User: The target is a type II toxin-antitoxin system VapC family toxin from Gracilinema caldarium.

Target sequence: MIIVLDASAGIEIGLGRENSQRYRETLEKATKIITSDLYKAEVTNVLWKYVKEKLLNKDEALQRLQYCLNLIDEFIDIADNNYESLIESIR

Starting nanobody, numbered sequentially along the chain: QVQLQESGGGLVQPGGSLRLSCSASGSISSIFFMGWYRQALGKQRELVANIADNGIPIYIDSVKGRFTISRDNAKNMVYLQMNSLKPEDTAVYFCNADTGFSPPSGRIEKYWGQGTQVTVSS

Computed backbone of the complex, before any changes:
């Protein structure tokens, strides 16, 4: 089963929040976890906000970023022909 | 309070292997990451590897493919298998544990061991 993981779910998992376990149980069913190329920027922006609010320091945010990125098997560029080609091949 | 105790350091020749172990005790229910940092003489302490409670590891680039981190949640142990050791790996290795970010918005807390020396020399 291929699962699309968005940034909000990635952050929930990466910070160990209340719903983290439920999301991780869903991910265990996946043979492949994919997301858009926007995931990296979105996760980075949230973690940067946590640093700005002093809820994380920079080193903690970098470790959580790397963990969030390590959840993903493949990043898909949704802004060009690669996304359309992938959708057609899945059909 | 979380207490961390390392073992397994020593002197080894280039190309050799060592296995580091770390045990955690105390108030351990909130630990999210366990892992290893190292500090070489005259340098700042740097991450080597961490592993989350779900088994997903993080490595720095210079150790990928040579070091393997693993974790036994039932025993609150973390292990670092270090293969193909180089003189550049010479450092004091510190066990580390970090908490999760839990409501109502506590800070991540970090705990450290005393360190174990790893020396890679002819």
């Amino acid at each position: 089963m291929i699962i699309v993981l968005d940034a909000s779910a990635g952050i929930e998992i990466g910070l160990g929040r209340e719903n983290s376990q439920r999301y991780r149980e869903t991910l265990e069913k996946a043979t492949k976890i994919i997301t858009s190329d926007l995931y990296k920027a979105e996760v980075t922006n949230v973690l940067w906000k946590y640093v700005k609010e002093k809820l994380l320091n920079k080193d903690e945010a970098l470790q959580r970023l790397q963990y969030c990125l390590n959840l993903i098997d493949e990043f898909i560029d949704i802004a060009d022909n690669n996304y359309e080609s992938l959708i057609e091949s899945i059909r | 309070q979380v207490q961390l105790q390392e073992s397994g350091g020593g002197l080894v020749q280039p190309g050799g292997s060592l296995r580091l172990s770390c045990s955690a005790s105390g108030s351990i229910s909130s630990i999210f990451f366990m892992g290893w940092y190292r500090q070489a003489l005259g340098k700042q302490r740097e991450l080597v590897a961490n592993i989350a409670d779900n088994g997903i590891p993080i490595y720095i680039d210079s150790v990928k493919g040579r070091f393997t981190i693993s974790r036994d949640n039932a025993k609150n142990m973390v292990y670092l298998q270090m293969n193909s050791l180089k003189p550049e790996d010479t450092a004091v290795y510190f066990c580390n544990a970090d908490t999760g970010f839990s409501p109502p918005s506590g800070r991540i807390e970090k705990y450290w061991g005393q360190g174990t020396q790893v020396t890679v020399s002819s």

Expert: All structures and binding changes here come from computational prediction, with nothing measured in the lab.

User: The first candidate is A52W/K110H. The binder's A52 rests against target Y67, and its K110 against target E60. What happens?

Expert: Predicted binding is essentially unchanged, so the starting design remains the parent. The nanobody docks differently, with W52 against target L15, Y50 and L56 and hydrogen-bonded to the L15 backbone. H110 meets target R24 and E28. The new contacts seem only to replace the old.

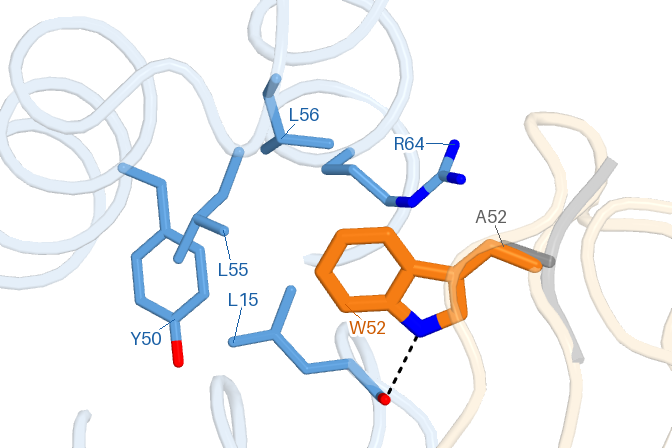
A52W near target L15, Y50 and L56, with the old binder overlaid on the new pose; the old side chain is gray, the new orange and the target's residues blue. Throughout, dashed lines are the polar contacts of just the one model drawn; the text counts only contacts that most of the models share.

User: What about P57G/F101H? P57 has no stable contact. F101, in CDR3, lies against target L15, Y50 and L55 and shares a backbone hydrogen bond with L15.

Expert: This pair reduces predicted binding and yields no reliable docking. Histidine may suit that hydrophobic patch poorly, or glycine may loosen CDR2.

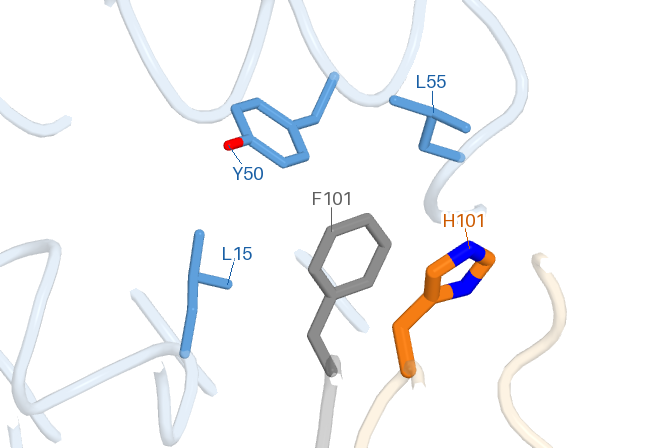
F101H overlaid on the parent's pose, beside target L15, Y50 and L55.

User: And N54D/F101T? N54, in CDR2, leans on target Y67, and F101 covers the L15 patch.

Expert: Predicted binding holds level, and the parent stays. D54 gains a salt bridge to target R24 and a hydrogen bond to Y67. T101 keeps the backbone bond to target L15 and adds another hydrogen bond there, but loses Y50 and L55. A polar gain may be offsetting lost hydrophobic contact.

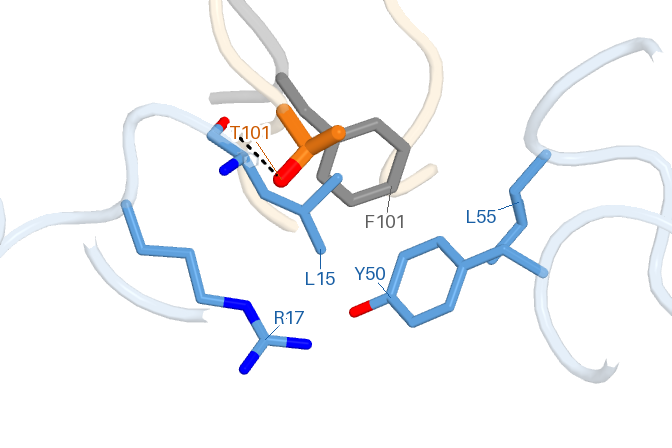
F101T among target L15, R17, Y50 and L55.

User: Next is N50Q/D98P. N50 hydrogen-bonds to target Q63, which D98 just grazes.

Expert: Predicted binding is reduced, and the nanobody finds no dependable position. The longer glutamine might overshoot Q63, or proline might distort the base of CDR3.

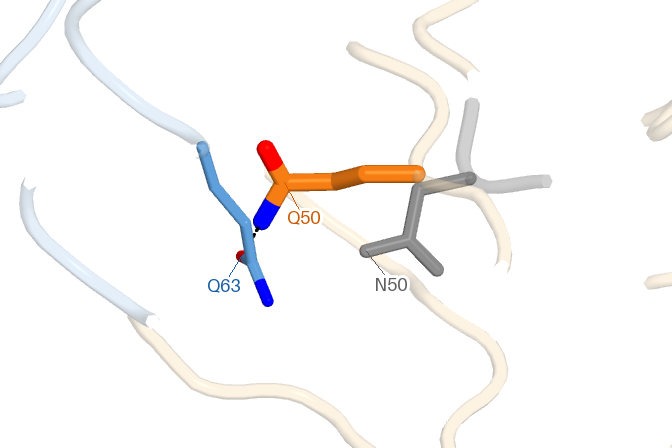
N50Q beside target Q63.

User: How does S105K/K110I fare? S105 makes no lasting contact, while K110 touches target E60.

Expert: It reduces predicted binding, leaving the placement uncertain. Isoleucine is a poor partner for an acid, but the added lysine could equally be responsible.

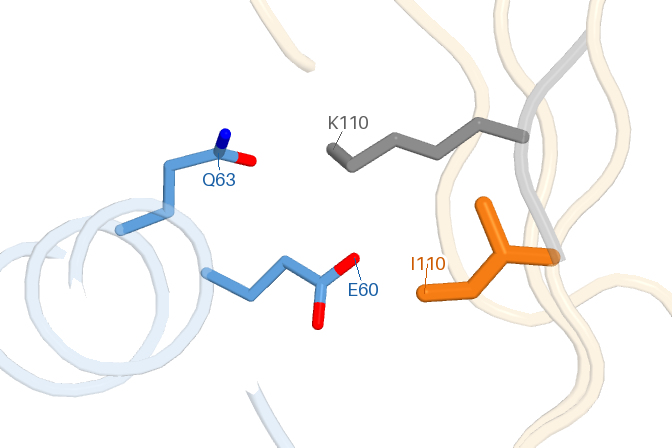
K110I near target E60 and Q63.

User: What does R107D/K110N do? R107 hydrogen-bonds to the backbone of target K54, and K110 sits by target E60.

Expert: Predicted binding is about the same, so the parent is kept. Neither new residue holds a contact. The binder also loses T99's bond to target R64 and I108's contact with target L56. The contacts don't explain why this costs so little, but neither basic side chain appears essential.

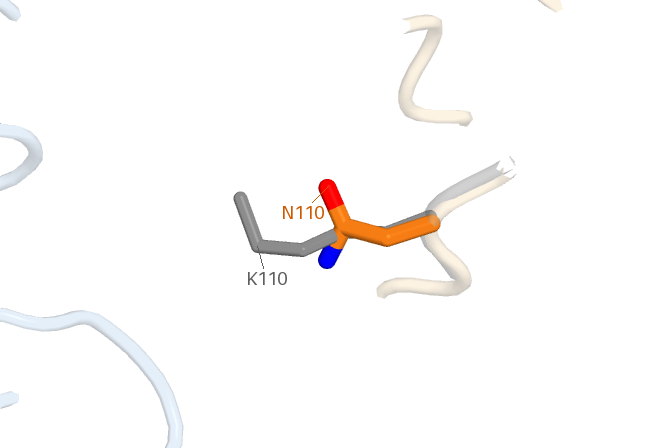
K110N with the old binder overlaid on the new pose, and no target residue close enough to draw.

User: Consider F32D/T99V. F32, in CDR1, nestles against target G16, R64 and Y67, and T99 has a backbone hydrogen bond with R64.

Expert: Here predicted binding is reduced, with no trustworthy complex to inspect. Aspartate probably cannot replace the ring's broad packing, and valine lacks a hydroxyl that may help shape CDR3.

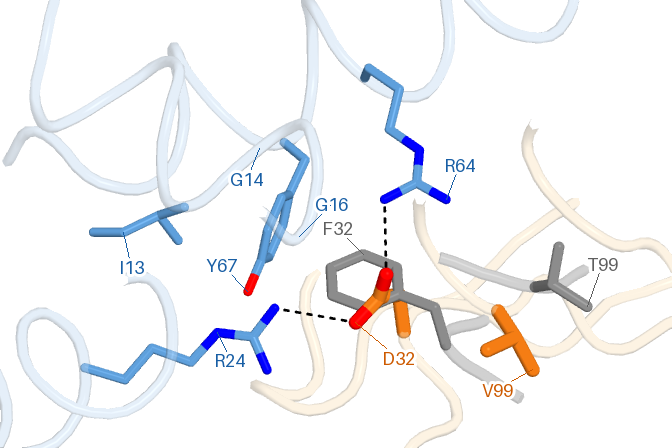
F32D/T99V with target G16, R24, R64 and Y67.

User: What about N54D/P103N? N54 touches target Y67, and P103 has no regular partner.

Expert: Predicted binding is greatly improved, and this becomes the parent. D54 again pairs with target R24 and hydrogen-bonds to Y67, while N103 stays off the target. Binder L47 gains contact with target Q63, and K110 leaves target E60. An acid plausibly suits R24, especially with F101 retained, but removing the proline may also relax CDR3, so the credit belongs to the pair.

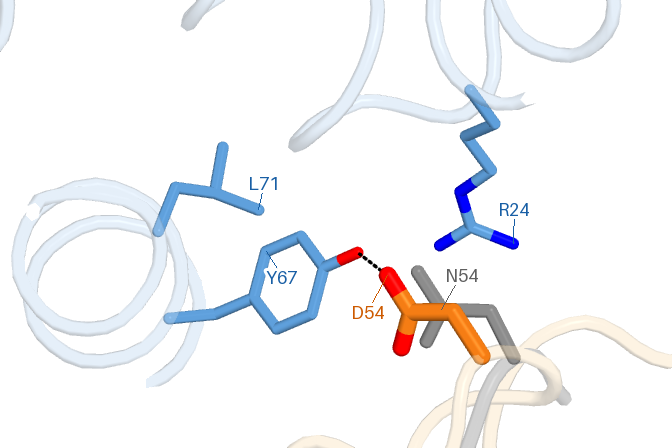
N54D beside target R24, Y67 and L71.

User: On that parent, what of T99I/S102E? T99 has its backbone bond with target R64. S102 bonds backbone to backbone with target G16 and touches R17.

Expert: Predicted binding is sharply reduced, and no convincing pose emerges. Both hydrophobic replacements for T99 accompany losses, hinting that its hydroxyl matters, though glutamate may also crowd the target's loop.

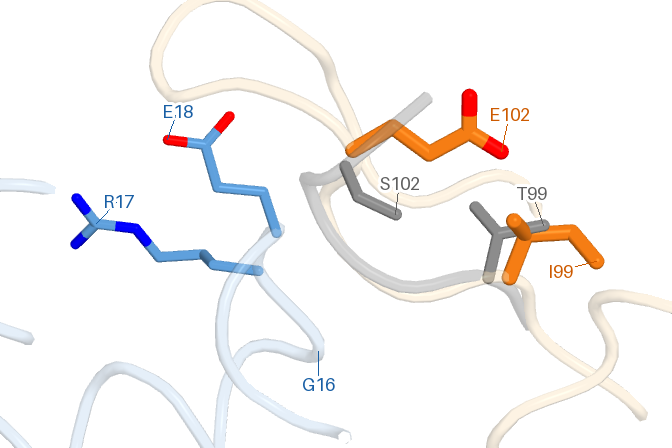
T99I/S102E near target G16, R17 and E18.

User: And D54L/S102E? D54 engages target R24 and Y67, and S102 lies along target G16 and R17.

Expert: The pair reduces predicted binding and shifts the nanobody, putting L54 against target R64 and E102 against target N70. Leucine can form neither of aspartate's polar bonds, which probably contributes, although S102E is common to both recent losses.

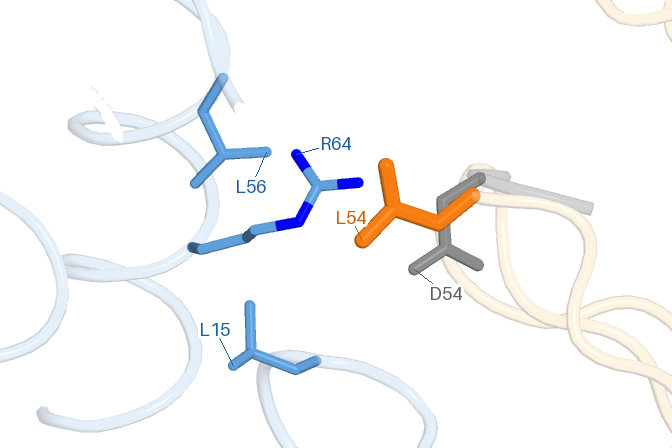
D54L near target L15, L56 and R64, with the old binder overlaid on the new pose.

User: Next comes D53S/S102T. D53 forms a salt bridge with target R24, and S102 has its backbone bond to target G16.

Expert: Predicted binding is reduced by a wide margin. In a different pose, S53 only brushes target Q63, and T102 skims target N70. Losing the charge pair with R24 may unseat CDR2, but threonine could share the blame.

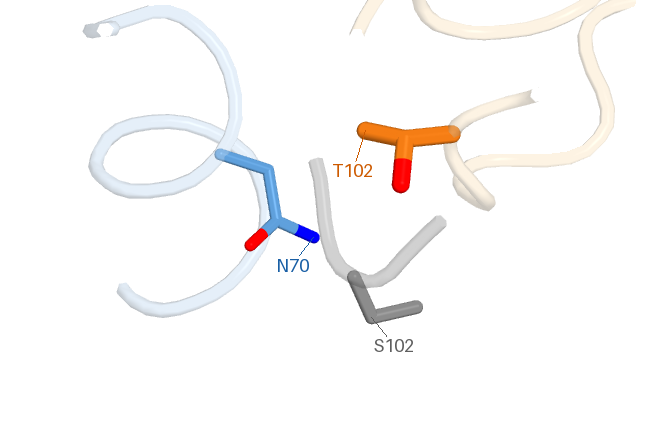
S102T near target N70, with the old binder overlaid on the new pose.

User: What about D98E/S102T? D98 lightly touches target R64, and S102 adjoins target G16 and R17.

Expert: This leaves predicted binding roughly unchanged, and the parent stands. E98 reaches target R64 for a salt bridge but also nears the like-charged E60, while T102 keeps only a faint contact with target G16. These effects may cancel. Since S102T is tolerated here, D53S is the likelier cause of the previous loss.

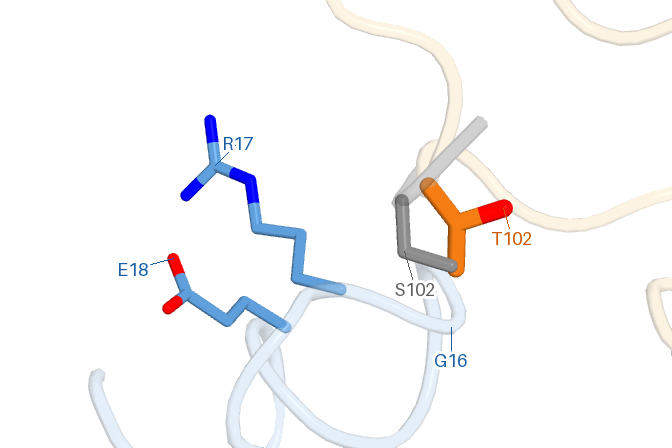
S102T beside target G16, R17 and E18.

User: How about F32R/F33W? In this parent, F32 contacts target G16 and R24, and F33 contacts target R64 and Y67.

Expert: A large reduction in predicted binding follows. R32 sits near target R24, where the positive charges likely repel. W33 keeps those F33 contacts and spreads onto target G14, L15 and G16, but binder I58 loses target Q63 and T99 loses its R64 bond. The bigger ring may be displacing its neighbours.

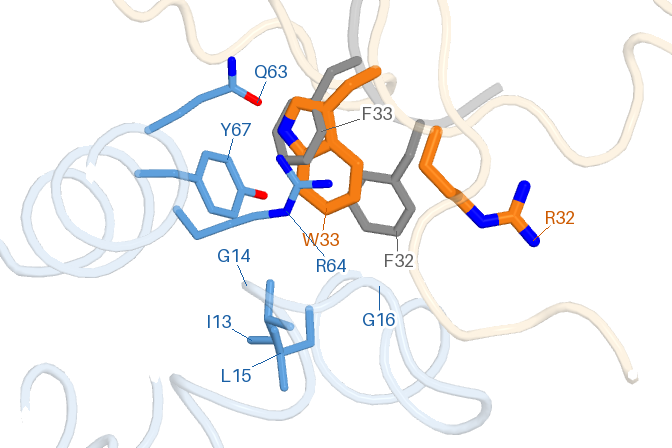
F32R/F33W among target G14, L15, G16, R64 and Y67.

User: And D54F/I56S? D54 bonds to target R24 and Y67, while I56 lies against target Y67, N70 and L71.

Expert: Predicted binding is strongly reduced, and the docking becomes unreliable. CDR2 gives up both a charged partner for R24 and a hydrophobic side chain against the target's helix, and either could matter.

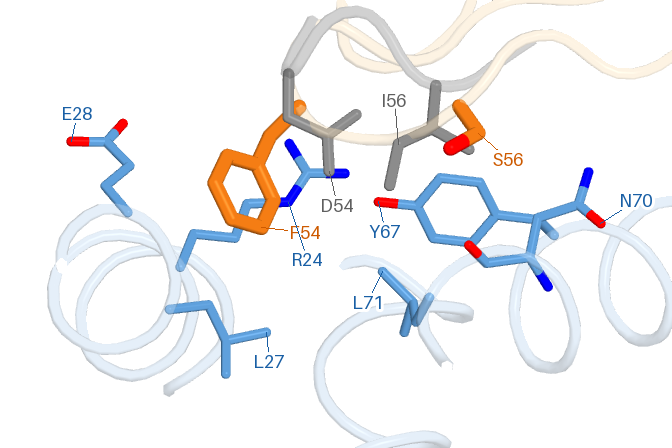
D54F/I56S overlaid on the parent's pose, near target R24, Y67, N70 and L71.

User: What does I56F/G100D do? I56 covers target Y67, N70 and L71, and G100 makes slight contact with target L15 and G16.

Expert: Predicted binding is improved, making this the new parent. F56 lies across target Q66, Y67 and N70, and D100 settles against target G16. Binder F33 trades target Y67 for Q63, D54 eases away from target R24, P57 loses a backbone bond to target N70, and D98 nears the like-charged target E60. A flat ring may cover the helix better, and aspartate may steady CDR3, but neither change is tested alone.

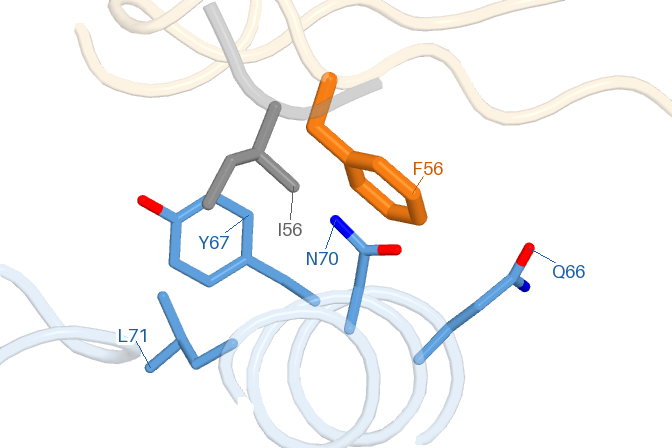
I56F against target Q66, Y67, N70 and L71.

User: What about F33V/F56W? F33 now touches target Q63 and R64, and F56 touches target Q66, Y67 and N70.

Expert: Predicted binding is much reduced, with no credible placement. Valine may leave a gap at the centre of the interface, or tryptophan may be too bulky against the helix.

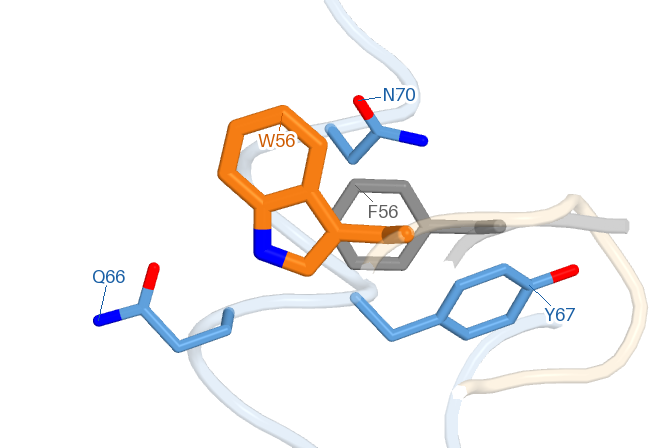
F56W beside target Q66, Y67 and N70.

User: Which design is best overall, and what does this target want?

Expert: The best carries N54D/I56F/G100D/P103N. Its predicted binding is greatly improved over the start, though the modelled interface is only moderately certain.

Its sequence: QVQLQESGGGLVQPGGSLRLSCSASGSISSIFFMGWYRQALGKQRELVANIADDGFPIYIDSVKGRFTISRDNAKNMVYLQMNSLKPEDTAVYFCNADTDFSNPSGRIEKYWGQGTQVTVSS

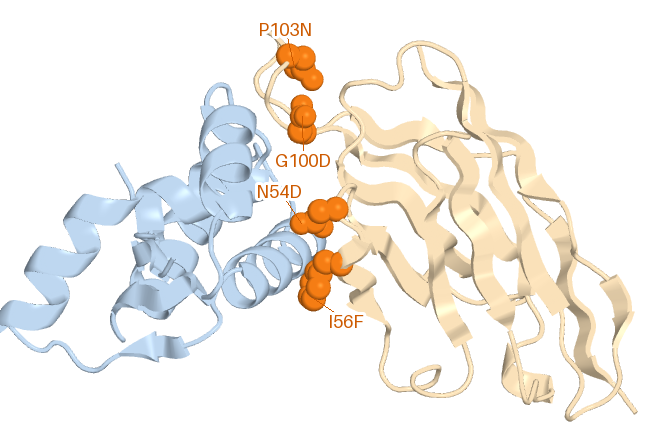
The whole final complex, with the target pale blue, the binder pale orange and side chains that differ from the start as orange spheres.

Since changes come in pairs, lessons about single positions are inferences. The predictions favor phenylalanine at binder positions 32, 33 and 56, covering the target helix from Q63 to N70, with binder Y37 and N50 hydrogen-bonding to target Q63. They also favor aspartates at binder 53 and 54. In the final model, D53 holds the salt bridge to target R24 and D54 hydrogen-bonds to target Y67.

In CDR3, they favor T99 for its backbone bond with target R64, and F101 and a small residue at 102 along the backbone of target L15 and G16. The F101 ring also covers target Y50, L55 and L56. Binder D100 and N103 accompany the gains, while R107 and K110 seem replaceable.

The predictions argue against a positive charge facing target R24, and against removing the acid at binder 53. They also disfavor hydrophobic residues at binder 54 or 99, glutamate at 102, and replacing the phenylalanines at 32, 33 or 56 with much larger or smaller side chains.